# A nanobody against the loops and charges of cytidine deaminase

This site on cytidine deaminase from Bacillota posed a mixed chemical problem. Loops containing proline, glycine and alanine offered small nonpolar surfaces and exposed backbone, while a glutamate and an arginine placed opposite charges among them. A binder had to cover the nonpolar surface without leaving buried polar groups unpaired. All structures and binding effects described here were predicted by computation, not measured in a laboratory.

Target sequence: MTKQDVQKQLWIQKANEMLTKAYVPYSHFPVGAALVTTDGKIYSGCNIENASYGLSNCAERTAIFKAISEGEREFSYLVITGDTDGPIAPCGACRQVIAEFCPSTMPILLTNKKGDQMETTIASLLPGAFTPEDLIT

Starting nanobody: QVQLVESGGGLVQAGGSLRLSCAASGITFIDLELAWYRQDPGKQRALVARILIDGTTYYDDSVKGRFTISRDNAKNTVHLQMNSLKPEDTAVYYCNALSDRRRRFYWGQGTQVTVSS

Predicted structure:
């Protein structure tokens, strides 16, 4: 196995560990995420539901907001996992948050507990998204 | 139980047109984002066009002005009108649905489009 393969397996493991920590009393649908900085730090997150539907927070946003609140600004990889028959997809709100903070070409690994994988980028998942770069002239 | 069934592919001469159709069943169609992807041999599927729940559309730059994605919520179908076809448009085209509620992609089995010069 290459060094890169070993690191990717660690990131997948960190995301999957979050599945058991999810607060999902309403949907019973746990999601896990691991966000990796350019210097190799890992910020993991799980979904945290609220009885008021609009206040629920997805796993990928939890991971991103944790990293941002600790001063991180530069990210190199994101893993998202769930208990789905195929690779889990990020929701529209989460796609927009990823677009705000992550490079458009940053690899995003969509996976599940079974190990199915789809590697993609936010540019593919949300083409034409409004980004901070759109404000620079 | 969710099924996406493509039709409308085939062989066409350069400059011609094709209309791809995709019928969805087993899921509430009006809750879906719909898309067409293409796959070249040995490559990952790449987005061609996407249509959101509200009808907003997005296109890959290589197809803008030539392809039109549309949805018919009454018939649970999504379409790709492919005009001014070029040999480089040759690929397998896949219907794709994205459900935010289920956090899932769903895929059709694909339909071959071949554009001869």
């Amino acid at each position: 196995m290459t060094k890169q393969d070993v690191q990717k397996q660690l990131w997948i493991q960190k995301a999957n560990e979050m599945l058991t920590k999810a607060y999902v009393p309403y949907s019973h649908f746990p999601v896990g995420a691991a966000l990796v900085t350019t210097d190799g730090k890992i910020y993991s997150g799980c979904n945290i539901e609220n009885a008021s539907y609009g206040l629920s927070n997805c796993a990928e946003r939890t991971a991103i907001f944790k990293a941002i609140s600790e001063g991180e600004r530069e990210f190199s990889y994101l893993v998202i996992t769930g208990d789905t028959d195929g690779p889990i997809a990020p929701c529209g709100a989460c796609r927009q948050v990823i677009a705000e903070f992550c490079p458009s070409t940053m690899p995003i690994l969509l996976t599940n507990k079974k190990g199915d994988q789809m590697e993609t980028t936010i540019a593919s998942l949300l083409p034409g998204a409004f980004t901070p770069e759109d404000l620079i002239t | 139980q969710v099924q996406l069934v493509e039709s409308g592919g085939g062989l066409v001469q350069a400059g011609g047109s094709l209309r791809l159709s995709c019928a969805a069943s087993g899921i509430t169609f009006i809750d879906l984002e719909l898309a067409w992807y293409r796959q070249d041999p040995g490559k990952q599927r790449a987005l061609v066009a996407r249509i959101l729940i509200d009808g907003t559309t997005y296109y890959d730059d290589s197809v803008k002005g030539r392809f039109t994605i549309s949805r018919d919520n009454a018939k649970n179908t999504v379409h790709l009108q492919m005009n001014s076809l070029k040999p480089e448009d040759t690929a397998v085209y896949y219907c794709n649905a994205l459900s935010d509620r289920r956090r899932r992609f769903y895929w059709g089995q694909g339909t071959q489009v071949t554009v001869s010069s």

Numbering runs sequentially along each chain and follows no antibody scheme. At the start, the binder's CDR3 loop paired R103 with target E60 and laid F105 against target A89, L110, M118 and L125. Binder D100 in CDR3 and E33 in CDR1 formed salt bridges with target R95, while Y58 in CDR2 rested on target P127 and G128. Each trial made substitutions in the best binder so far, called the baseline.

## The charged contacts and the P127 edge

In trial 1, E33W/R103M presumably made the binder far inferior to the baseline at binding the target. Binder E33 had paired with target R95, and binder R103 had paired with target E60 while hydrogen bonding to the backbone of target A89. The variant could not be placed reliably on the target. Losing both charges was a likely cause, though their separate effects were unknown.

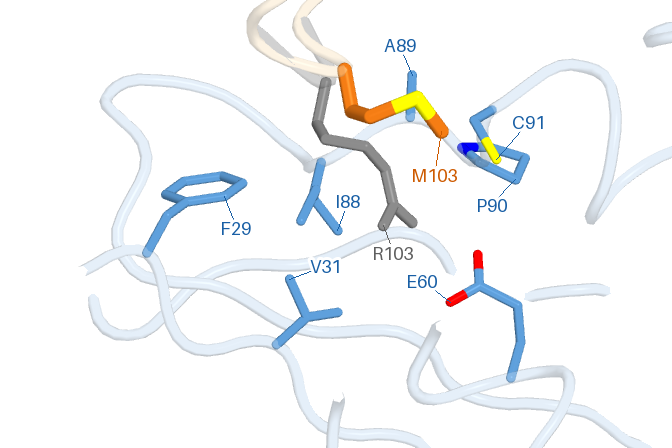
R103M laid onto the earlier pose, with the old side chain gray, the new one orange and target residues, including F29, E60 and A89, blue. Dashes in these pictures mark polar contacts in a single prediction; the discussion ignores those that don't recur across predictions.

Trial 2 introduced Y58V, and the predicted hold on the target was neither tighter nor looser. The smaller valine kept the tyrosine's contact with target P127 but no longer reached G128, suggesting that the ring added little in this setting. The baseline retained tyrosine.

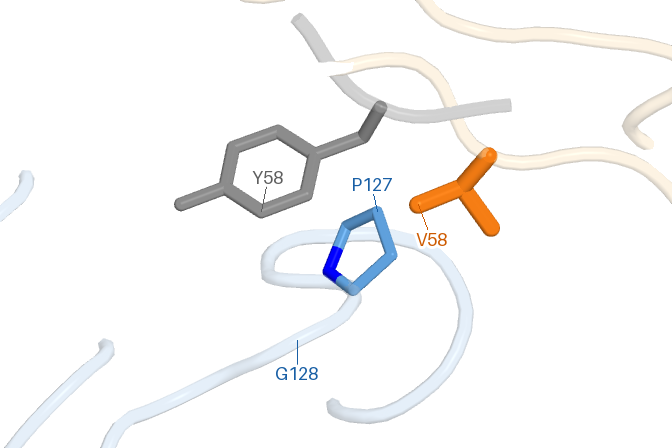
Y58V beside target P127 and G128.

With R104G in trial 3, the binder was expected to bind far more loosely. This CDR3 arginine had lain against target T84 and D85, and without it no dependable binding arrangement emerged. Glycine may have both removed that packing and made the loop too flexible to present its neighbours. It was not kept.

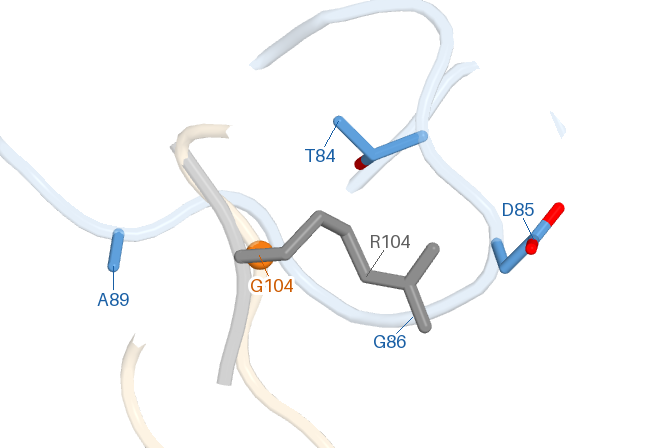
R104G near target T84, D85, G86 and A89.

For trial 4, the model suggested that Y58W/L98M left affinity higher than before. Binder W58 still lay on target P127, and M98 in CDR3 packed against target A89, which leucine had only grazed. Binder L52, D100 and R103 gained packing on target P127, G92 and C91, respectively, while binder F105 lost target L125. The flexible methionine may have fitted the surface better, but neither substitution was tested alone. Both entered the baseline.

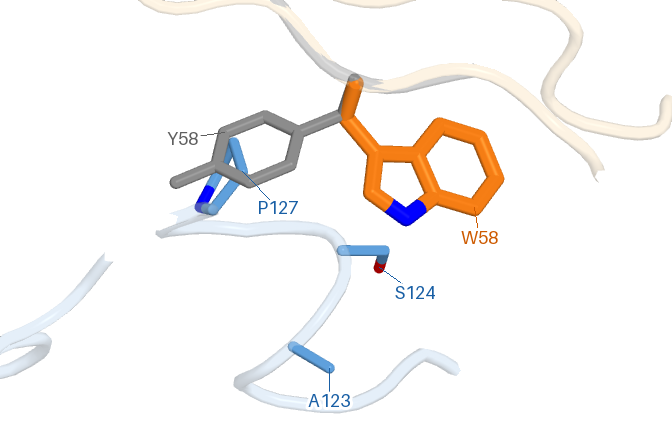
Y58W near target A123, S124 and P127, with the old binder laid onto the new pose.

After R50Y/R103T in trial 5, the modelled interface was far less stable. Binder R50 in CDR2 had hydrogen bonded to the backbone of target S124, and binder R103 had stretched along target F29, I88, P90 and C91 to pair with E60. The variant had no convincing placement and was dropped. Threonine lacks arginine's reach and charge, although the change at position 50 may also have contributed.

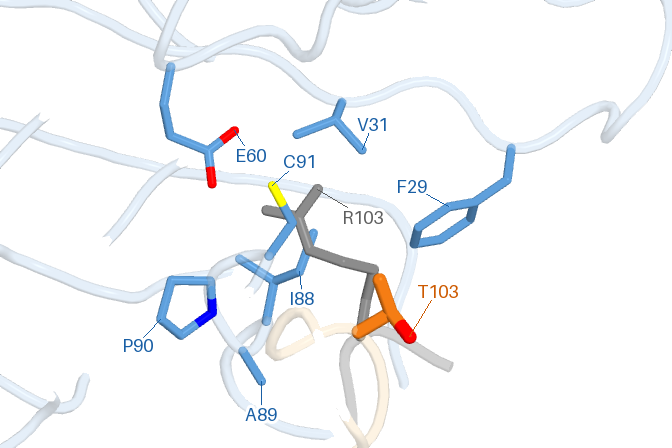
R103T laid onto the earlier pose, among target F29, E60, I88, A89, P90 and C91.

## Around target R95 and the CDR2 face

Trial 6, E33D/D100F, presumably made the binder superior to the baseline in its grip on the target. The shorter D33 preserved the salt bridge to target R95. Binder F100 gave up the aspartate's salt bridge to that arginine and its hydrogen bond to target G92, but covered target P90 and L126 as well as C91 and G92. Binder L47, R50 and M98 also gained packing on target S124, P127 and L125, respectively. One acidic partner may have been enough for the arginine, freeing position 100 to bury nonpolar surface. The pair was carried forward.

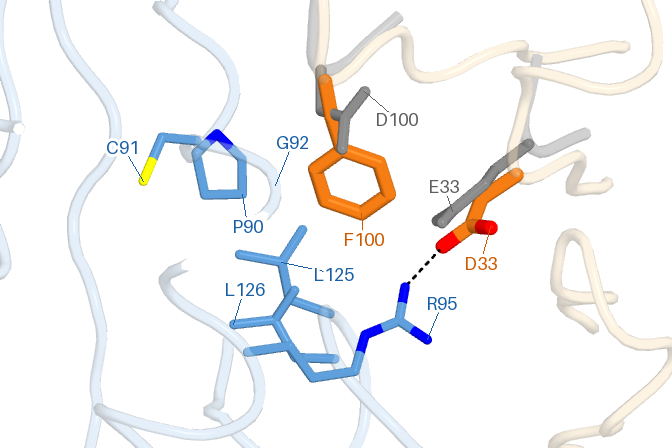
E33D/D100F near target P90, C91, G92, R95 and L126.

The substitution in trial 7 was W58P, and the predicted hold was looser. Tryptophan by then touched target S124 and P127, whereas proline reached only P127. Binder L47 also lost target S124, although binder R50 gained a hydrogen bond to the backbone of target L125. Since a small valine had been tolerated earlier, proline's backbone constraints may have mattered more than its size. W58 stayed.

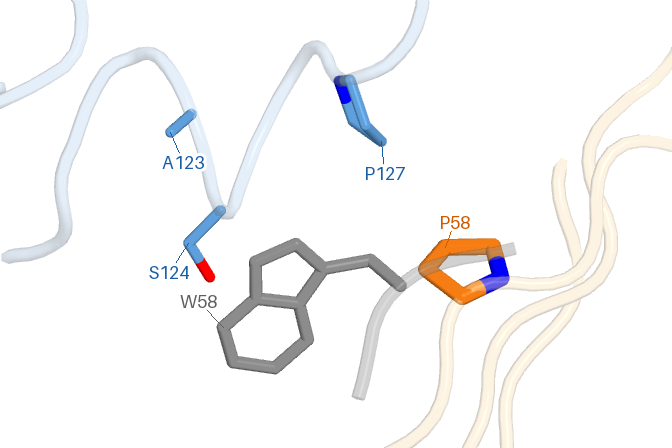
W58P beside target A123, S124 and P127.

Once L52T was made in trial 8, the binder was predicted to bind more tightly. Leucine had touched target R95 and P127. Threonine kept only P127, while nearby binder T56 gained contact with target P127 and G128. A smaller side chain perhaps let CDR2 settle closer to this target loop. T52 joined the baseline.

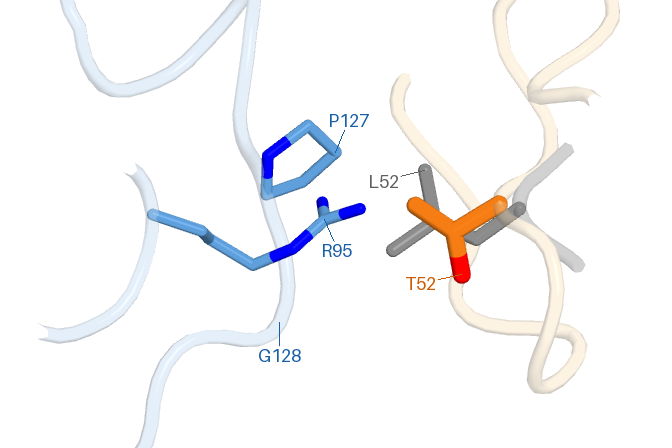
L52T near target R95, P127 and G128.

## CDR3 along the target loop from T84 to G92

In trial 9, the model put affinity after D33N/R104S far lower than before. Neutral N33 lost the salt bridge to target R95 and found no lasting replacement. Binder S104 touched target G86 and hydrogen bonded to its backbone, where arginine had packed on target F29 and T84. The whole binder shifted, gaining contacts that included a salt bridge from its R102 to target D85, but losing CDR2 contacts with target S124, L125 and P127. The new interactions apparently could not replace the old ones, and the baseline stood.

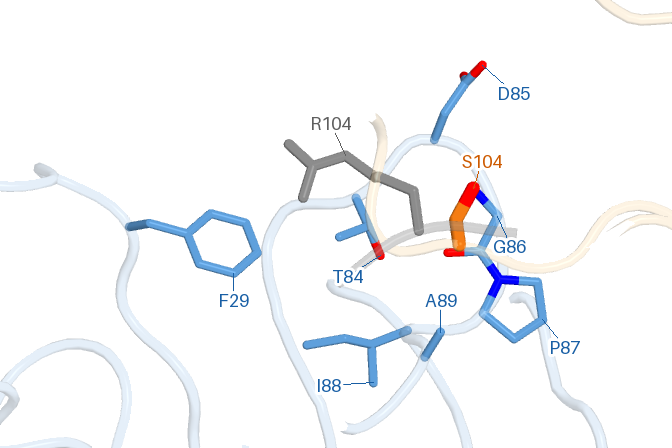
R104S near target F29, T84, D85 and G86.

Following R104N/F105Y in trial 10, the computed interface was much less stable. Binder N104 only brushed target G86 and A89. Binder Y105 kept target A89 and M118 and added P87, but lost I88, L110 and L125. A hydroxyl may have suited that hydrophobic patch poorly, though the lost arginine offered another explanation. Despite new packing of binder R103 on target V31, the pair was set aside.

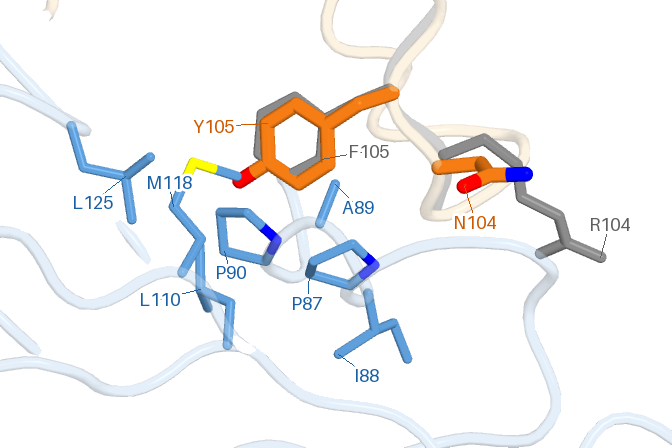
R104N/F105Y with target P87, I88, A89, L110, M118 and L125.

Trial 11, F100V, presumably left the binder inferior to the baseline in affinity. Valine still touched target C91 and G92 but fell short of P90 and L126. Both side chains are nonpolar, so this single substitution suggested that reach mattered as well as hydrophobicity. F100 was retained.

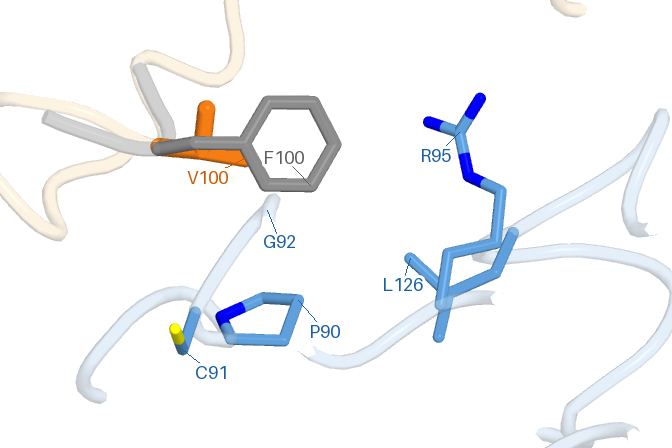
F100V beside target P90, C91, G92 and L126.

Trial 12 combined M98W/F100D, and the expected hold was far looser. Binder M98 had fitted against target A89, P90 and L125, next to the surface covered by binder F100. No trustworthy arrangement was found for the variant, which was discarded. Aspartate at position 100 had been compatible with earlier designs, so crowding by tryptophan was a reasonable suspicion, but it could not be separated from the loss of the phenyl ring.

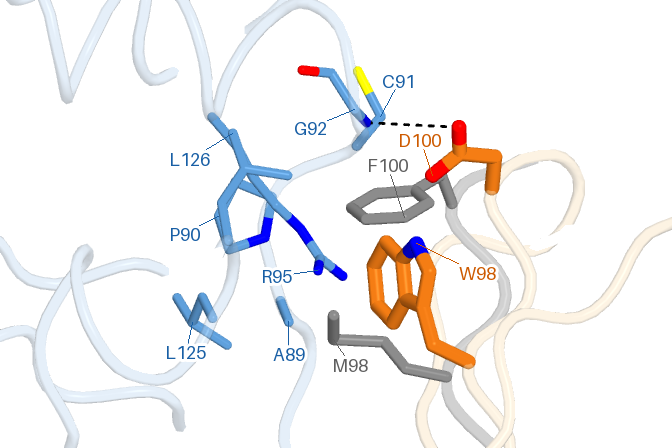
M98W/F100D with target A89, P90, G92, R95, L125 and L126.

## The flanks and the patch around target M118

With W58Y/R104G in trial 13, the binder was computed to bind more loosely. Binder Y58 kept target S124 and P127 and added A123, while G104 lost target F29 and T84 and scarcely met A89. Trial 3 pointed toward glycine as the liability, though the contacts did not explain why the penalty was smaller here. Neither substitution was kept.

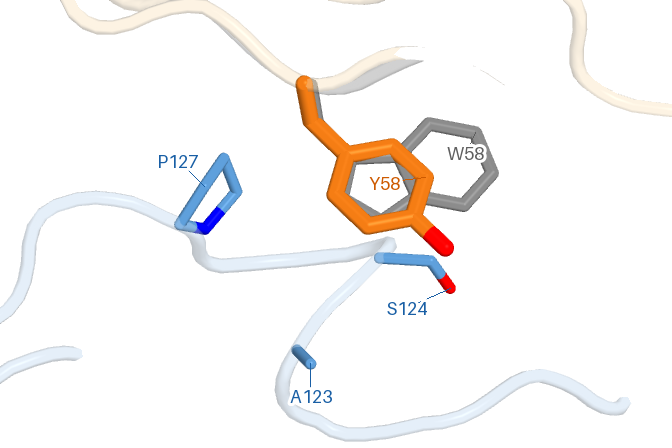
W58Y beside target A123, S124 and P127.

For trial 14, the model indicated that F105Q left affinity far lower. Phenylalanine had nestled among target I88, A89, L110, M118 and L125. Glutamine retained only M118 and hydrogen bonded to the backbone of target P87, while binder Y37 and F100 picked up target M118 and R95, respectively. These gains seemed a poor exchange for a ring buried among nonpolar side chains, and F105 remained.

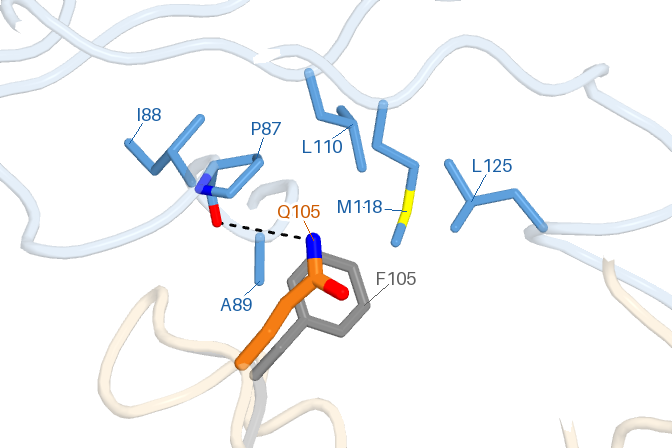
F105Q among target P87, I88, A89, L110, M118 and L125.

After T56I in trial 15, the modelled interface was about as stable as before. Either side chain rested on target P127 and G128, so neither the hydroxyl nor the extra hydrocarbon appeared decisive. The baseline kept threonine.

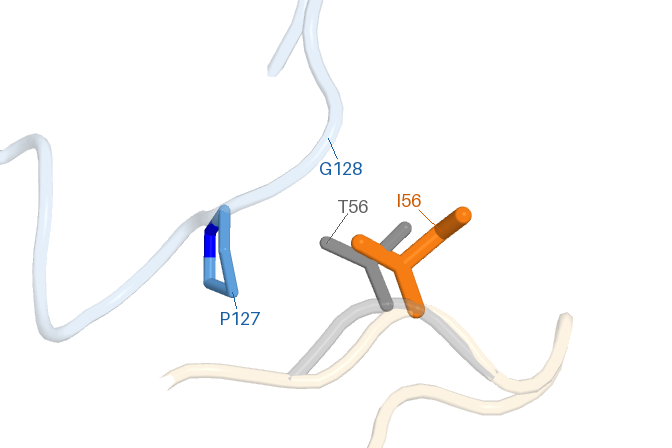
T56I beside target P127 and G128.

## The backbone near target L125 and A89

In trial 16, T52Y presumably made the nanobody a far poorer binder than the baseline. Tyrosine extended beyond target P127 to R95, L125 and L126, and hydrogen bonded to the backbones of those leucines. However, binder R50 lost its packing on target L125 and P127, and binder T56 lost P127. As the comparison with leucine had suggested, bulk here may have displaced neighbouring residues. T52 stayed.

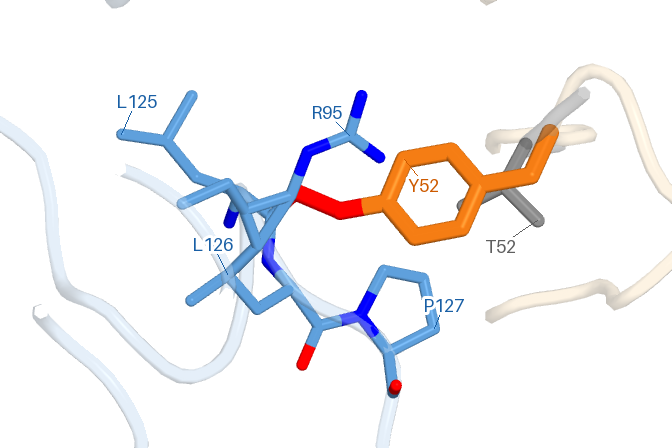
T52Y near target R95, L125, L126 and P127.

Trial 17 brought F100M/R103E, and the predicted grip was much looser. Binder M100 covered the same target residues as phenylalanine and added a backbone hydrogen bond with target G92. Binder E103 kept its backbone pairing with target A89 but lost the side-chain hydrogen bond there and the packing on target P90. It also placed a negative charge beside target E60. Turning a salt bridge into repulsion was the likelier cause, although the substitutions were not separated. Both were dropped.

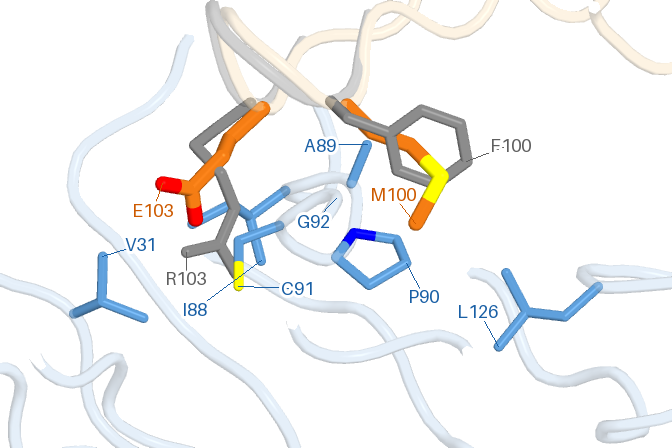
F100M/R103E with target I88, A89, P90, C91, G92 and L126.

Once M98V/F105W was introduced in trial 18, the binder was expected to bind far more loosely. Binder V98 lost target P90 and L125 and hardly reached A89. Binder W105 kept most of the phenylalanine's partners, exchanging packing on target I88 for a hydrogen bond to its backbone. Further away, binder L47 and T56 lost target S124 and G128, respectively. A gap beside an enlarged ring may have upset the fit, and the baseline was unchanged.

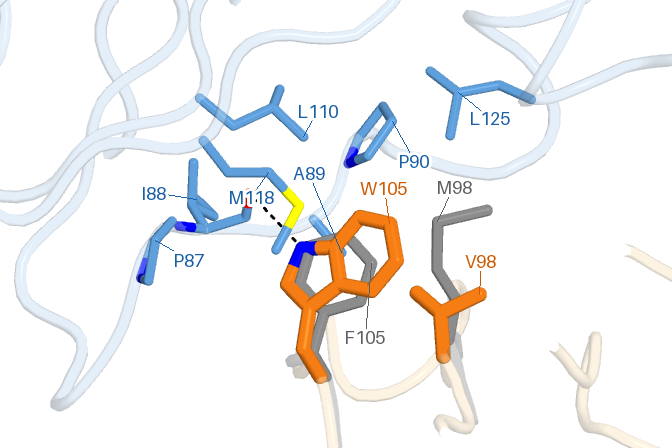
M98V/F105W among target I88, A89, P90, L110, M118 and L125.

## The whole interface

The best design was the baseline established in trial 8. It carried E33D/L52T/Y58W/L98M/D100F and was predicted to bind far better than the starting nanobody, with a confidently modelled interface.

Final nanobody: QVQLVESGGGLVQAGGSLRLSCAASGITFIDLDLAWYRQDPGKQRALVARITIDGTTWYDDSVKGRFTISRDNAKNTVHLQMNSLKPEDTAVYYCNAMSFRRRRFYWGQGTQVTVSS

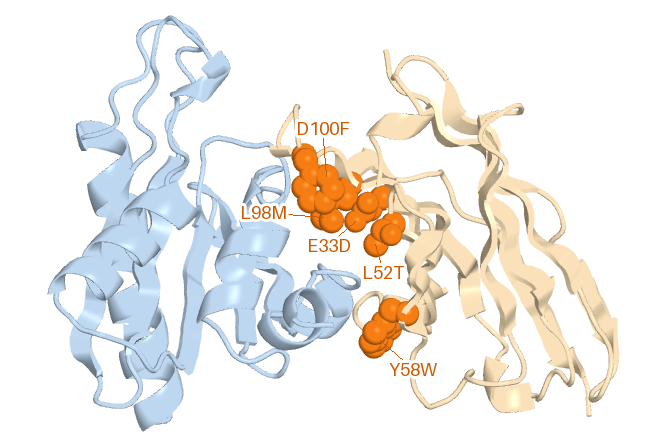
The final complex, with the target pale blue, the binder pale orange and the side chains that differ from the start as orange spheres.

The predictions favored a binder that answered the target's charges, with R103 against target E60 and an acid at binder position 33 against target R95, although these positions were only ever changed alongside others. They also favored nonpolar side chains of suitable reach in CDR3: a flexible M98 on target A89, P90 and L125, a large F100 spanning target P90 and L126, and F105 in the patch around target L110 and M118. Binder R104 was preferred at the flank. In CDR2, a small T52 appeared to leave room for R50 and T56 to meet target P127, while positions 56 and 58 tolerated some variation.

The predictions argued against removing or reversing the charges at binder positions 33 and 103, and against glycine at 104, proline at 58, a short valine at 100, a polar side chain at 105 or bulk at 52. Added hydrogen bonds did not rescue variants that gave up packing or a charge pairing needed elsewhere in the fit.